Side-chain swaps in a minibinder against a hemerythrin-like protein

The target is a hemerythrin-like domain-containing protein from Bacillaceae.

Target sequence: MLGCQSGMFGNGPVTLSEGLNKLLSEHIPLREGLERLFSLCKTVKEGQGASFADLVQEVKDFASDLDHHSEREENILFRMMEVYLGKNGGPIAVMEYEHEKAHGFINVFLKNVQSSSSEYSDEEKIQNAGLIENAYHTLISHFGKEEQVLYPMAERMFTDEEKEIVKQRVSE

Starting binder sequence: SRARLFREWIEILAELLEAAERGEVDVEAVADMARLYFSHMEENASPDTAELMEEREKLKARLEKLEAKDKAAKKGGKKKR

All structures and binding effects described here are inferred by computation, not measured.

The first design makes the swap Leu5Val in the binder's first helix, and predicted affinity stays about level. Leu5 rests against the target's Tyr84, which the shorter valine only grazes, so that contact appears to contribute little here. The starting sequence remains the working design, the one on which further swaps are made.

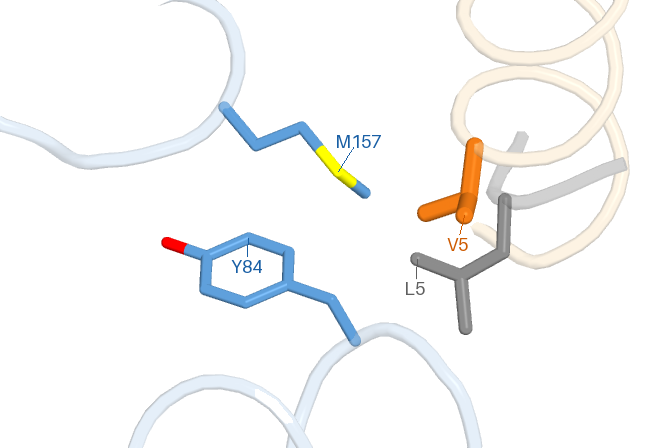
Leu5Val near target Tyr84 and Met157, with the old side chain gray, the new one orange and target residues blue. Each close-up shows one of several predicted models, with close polar atoms joined by dashes; the text goes by what most predictions agree on, which may be fewer bonds.

With Glu8Ile/Trp9Met, also in the first helix, the modelled interaction gets stronger. Glu8 has no stable partner, whereas isoleucine brushes the target's Met157. Trp9 hydrogen-bonds to the backbone of target Tyr84 and lies against Leu85; methionine keeps only a light touch on Leu85. Replacing a charge with a nonpolar group beside Met157 may help, but the contacts do not clearly explain the gain, and neither swap can be credited alone. Both enter the working design.

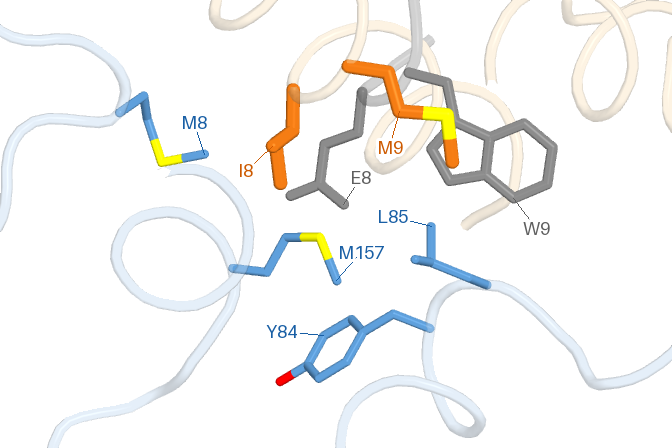
Glu8Ile/Trp9Met with target Met8, Tyr84, Leu85 and Met157.

Leu13Met leaves predicted affinity essentially unchanged. This first-helix position trades a faint contact with target Met153 for a faint one with Val149, and neither nonpolar side chain seems to offer an advantage. Leu13 stays.

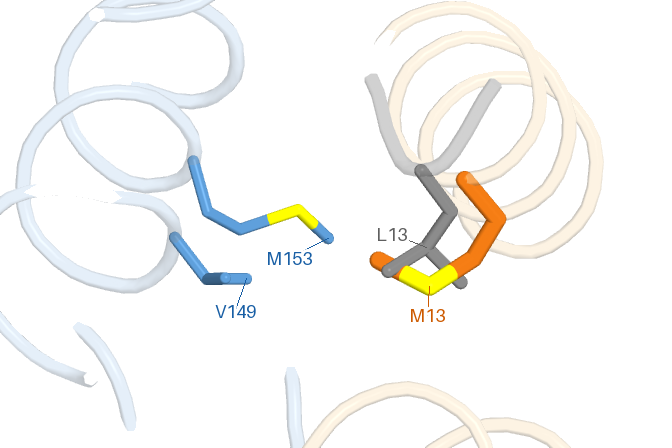
Leu13Met with target Val149 and Met153.

Glu15Ala/Leu36Tyr alters both helices, and predicted affinity falls sharply. In the working design, Glu15 lies against target Phe9 and forms a salt bridge with Arg156, while the binder's Leu36 sits on target Pro91 and Val94. The variant cannot be placed reliably on the target, so its contacts are unknown. Alanine cannot form the salt bridge and tyrosine may be too bulky for the leucine's site, but this design cannot separate the two effects. Neither swap is kept.

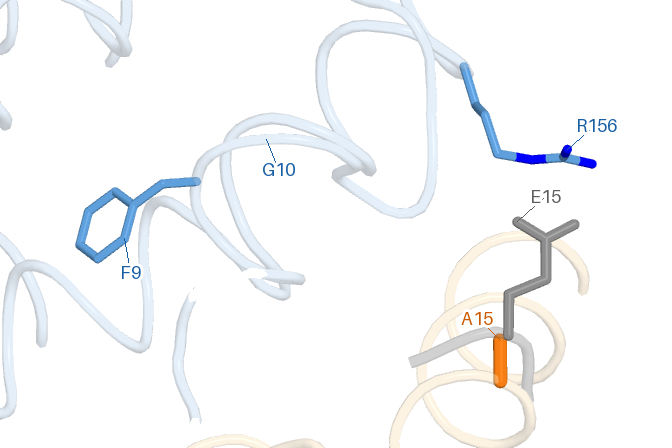
Glu15Ala with target Phe9, Gly10 and Arg156.

Ile12Asn makes the modelled interaction weaker. From the first helix, Ile12 presses against target Met153 and Arg156, whereas the asparagine variant has no dependable bound arrangement. A polar amide is probably a poor match for methionine and the hydrocarbon stem of arginine. The working design retains Ile12.

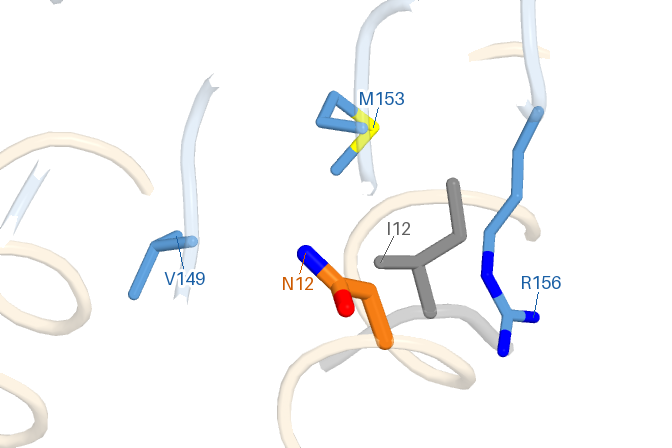
Ile12Asn with target Val149, Met153 and Arg156.

One helical turn along comes Leu16Ala, and predicted affinity rises substantially. Leucine rests on target Val149, while alanine only skims Gln148 and Val149. However, the binder shifts position: its Arg4 gains a hydrogen bond to the backbone of target Arg156, and its Leu5 and Ile8 both reach target Met153. The larger side chain may have been holding the helix away from a better fit, so that giving up a local contact benefits the wider interface. Ala16 joins the working design.

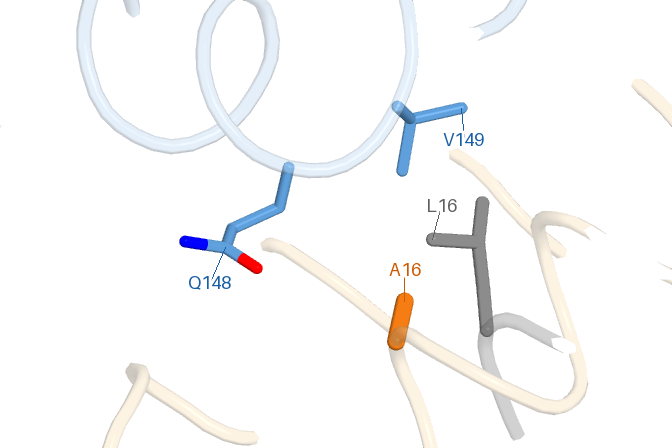
Leu16Ala with target Gln148 and Val149.

After Asp32Glu in the second helix, the modelled interaction is about as strong as before. Both acids form a salt bridge with target Lys145. The longer glutamate also approaches the target's negatively charged Glu98, so its extra reach seems to bring no benefit. Asp32 is retained.

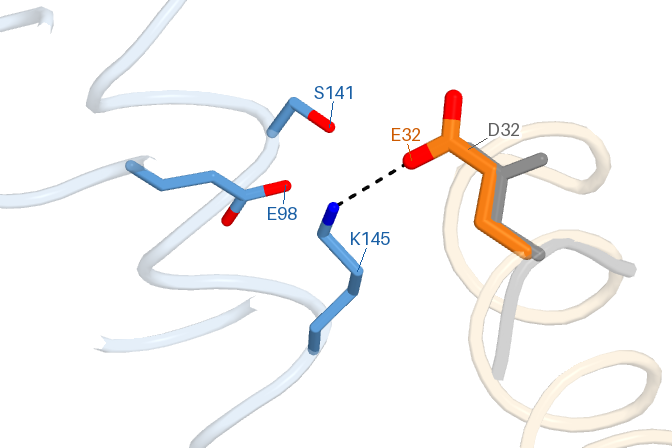
Asp32Glu with target Glu98, Ser141 and Lys145.

The next design carries Glu11Gly/Arg81Asn, and predicted affinity falls. Position 11 makes only marginal contact with target Arg156 in either form, and position 81, at the binder's tail, has no lasting contact before or after. Elsewhere, binder His40 loses its hydrogen bond to the backbone of target Leu85. The local contacts explain little, although a flexible glycine could destabilize the first helix. The pair is dropped.

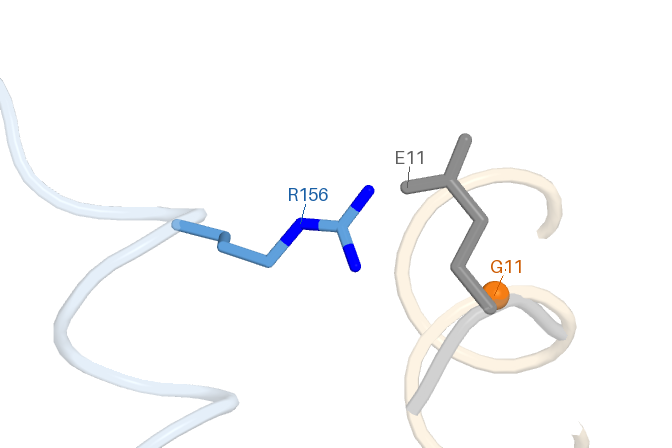
Glu11Gly with target Arg156.

With Ile8Met/Leu36Thr, the modelled interaction gets much weaker. Ile8 contacts target Met153, Arg156 and Met157, and methionine keeps the latter two. The binder also loses the Arg4 hydrogen bond and the contact between its Leu5 and target Met153, undoing gains that came with Ala16. Thr36 still meets target Pro91 and Val94, but it is smaller, more polar and less suited to a helix than leucine. Either swap could be responsible, and neither is carried forward.

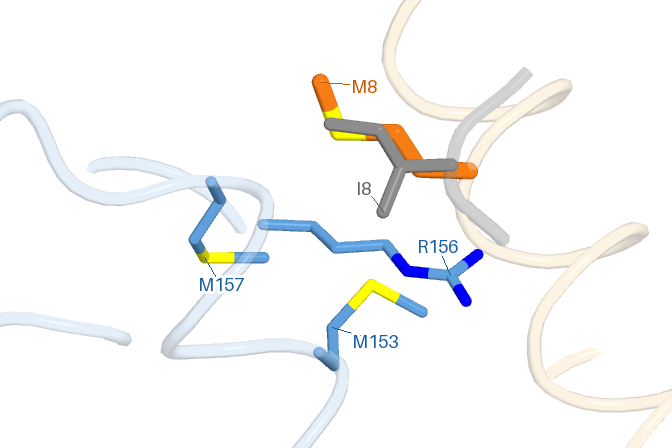
Ile8Met with target Met153, Arg156 and Met157.

Glu11Phe/Ala29Ile has no clear effect on predicted affinity. Phenylalanine lies against target Arg156, which Glu11 only grazes. In the second helix, isoleucine turns light touches on target Ser141 and Lys145 into fuller contacts and adds Gly144. Meanwhile, binder Glu15 loses its salt bridge to target Arg156. These changes may offset one another or simply matter little, and the working design stays as it is.

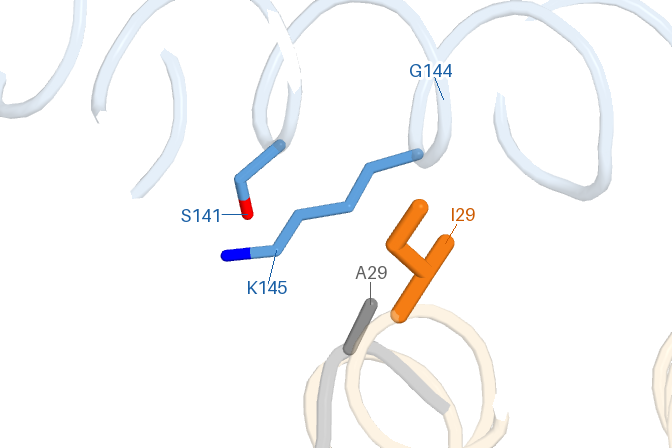
Ala29Ile with target Ser141, Gly144 and Lys145.

Ile12Val shortens a side chain by one carbon, and predicted affinity rises. Valine touches the same target residues as isoleucine now does: Val149, Pro152, Met153 and Arg156. The differences lie around it. Binder Leu13 gains target Val149 and binder Tyr37 gains target Leu85, while Leu5 and Ile8 lose target Met153, and Leu5 also loses target Leu85. Valine may let the helices settle more favorably while preserving the nonpolar character that asparagine lacks. The working design takes on Val12.

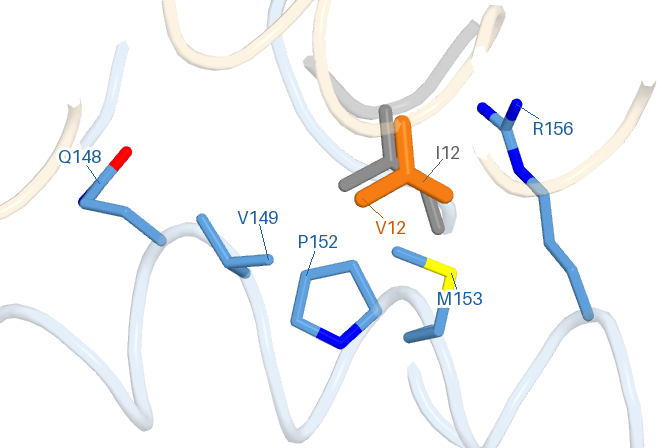
Ile12Val with target Gln148, Val149, Pro152, Met153 and Arg156.

Met33Gln/Tyr37Val, both in the second helix, makes the modelled interaction far weaker. Glutamine keeps methionine's contacts with target Lys145, Val149 and Leu150 but loses Met95. Tyr37 spans target Leu85, Pro91, Val149 and Met153, whereas valine scarcely reaches Pro91 and Met153, and the binder moves on the target. Added polarity and lost bulk could each be costly on this largely hydrophobic surface, though their shares are unknown. Met33 and Tyr37 stay.

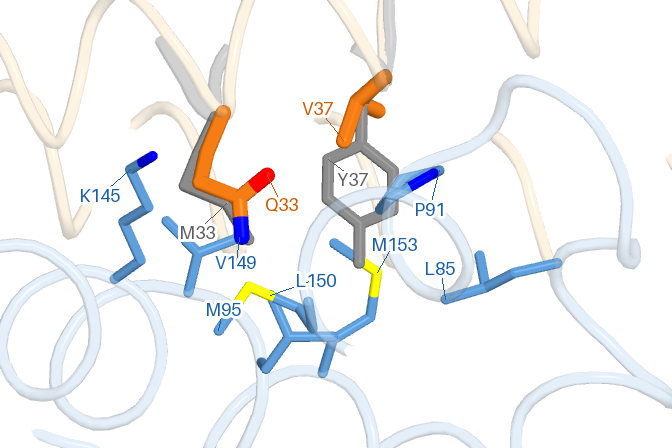
Met33Gln/Tyr37Val with target Leu85, Pro91, Met95, Lys145, Val149, Leu150 and Met153.

With Ala29Val, predicted affinity holds steady. Valine sits against target Gly144 and Lys145, where alanine only brushes Ser141 and Lys145. Elsewhere, the binder's Leu5 and Ile8 regain contacts while its Leu13, Met33 and Tyr37 give some up. Extra bulk here seems to redistribute the packing without improving it, and Ala29 remains.

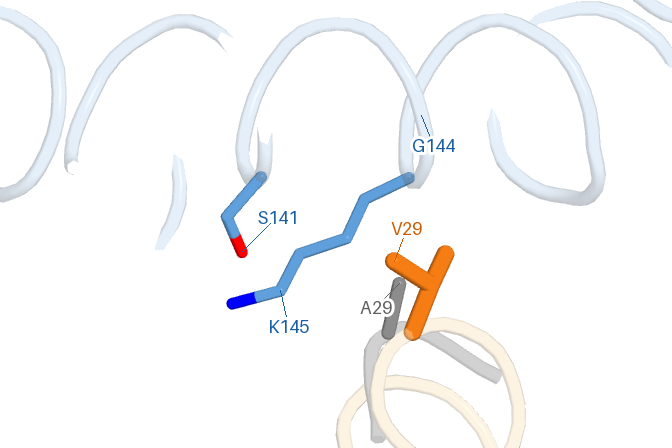
Ala29Val with target Ser141, Gly144 and Lys145.

Glu15Gln leaves the modelled interaction at about the same strength. The salt bridge to target Arg156 disappears, and glutamine finds no consistent partner, so this charge pair looks dispensable. That casts suspicion on Leu36Tyr in the earlier Glu15Ala/Leu36Tyr design, although both the replacement and the surrounding sequence differ. The working design keeps Glu15.

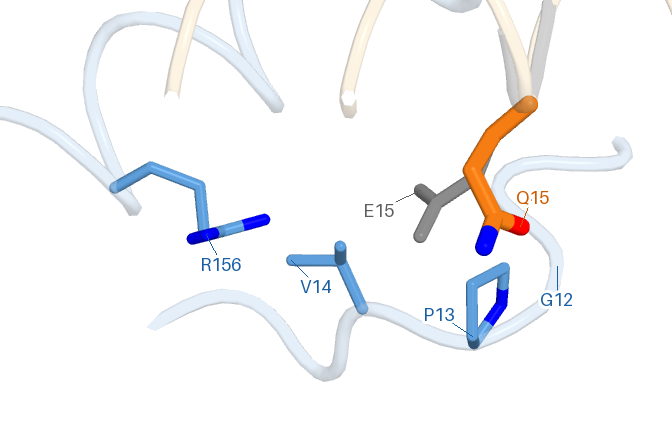
Glu15Gln with target Gly12, Pro13, Val14 and Arg156.

Ala29Pro/His40Pro places two prolines in the second helix, and predicted affinity falls steeply. Pro29 contacts target Gly144 and Lys145, much as valine does, but Pro40 gives up histidine's contact with target Leu85, and binder Met33 loses target Met95. Proline lacks the backbone amide hydrogen that helices use for hydrogen bonding, so distortion from either swap is a plausible cause. Both are set aside.

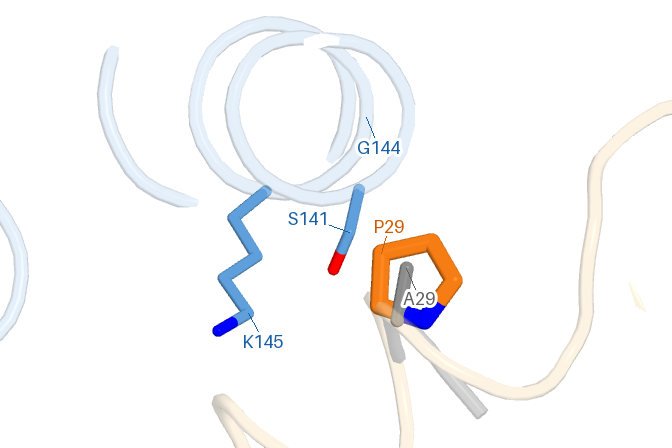
Ala29Pro with target Ser141, Gly144 and Lys145.

The best design overall carries Glu8Ile/Trp9Met/Ile12Val/Leu16Ala. Its predicted affinity is far above that of the starting sequence, and its interface is modelled with confidence.

Final binder sequence: SRARLFRIMIEVLAEALEAAERGEVDVEAVADMARLYFSHMEENASPDTAELMEEREKLKARLEKLEAKDKAAKKGGKKKR

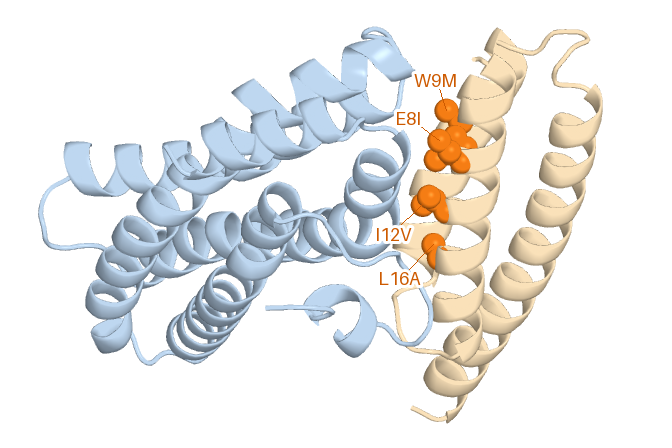
The whole final complex, with the target pale blue, the binder pale orange and side chains that differ from the start as orange spheres.

Against this target, the predictions favor two helices presenting nonpolar side chains of well-matched size. On the first helix, the clearest preferences are a small residue at position 16, where alanine faces target Gln148, and a compact hydrophobic one at 12, where valine meets target Val149, Pro152, Met153 and Arg156. Binder Ile8 and Met9 are favored as a pair, near target Met157 and Met153 respectively.

On the second helix, the predictions favor keeping the large Met33, Leu36 and Tyr37, which together cover target Leu85, Pro91, Val94, Met95, Val149, Leu150 and Met153, although this evidence comes from paired swaps. Either acid at binder position 32 can pair with target Lys145.

Binder positions 5, 13, 15 and 29 tolerate modest changes, and added bulk at 11 and 29 brings no predicted gain. The predictions argue against leucine at 16 and a polar amide at 12. Less directly, they also argue against polar or smaller replacements in the second helix's hydrophobic patch, tyrosine at 36, and glycine or proline within the helices.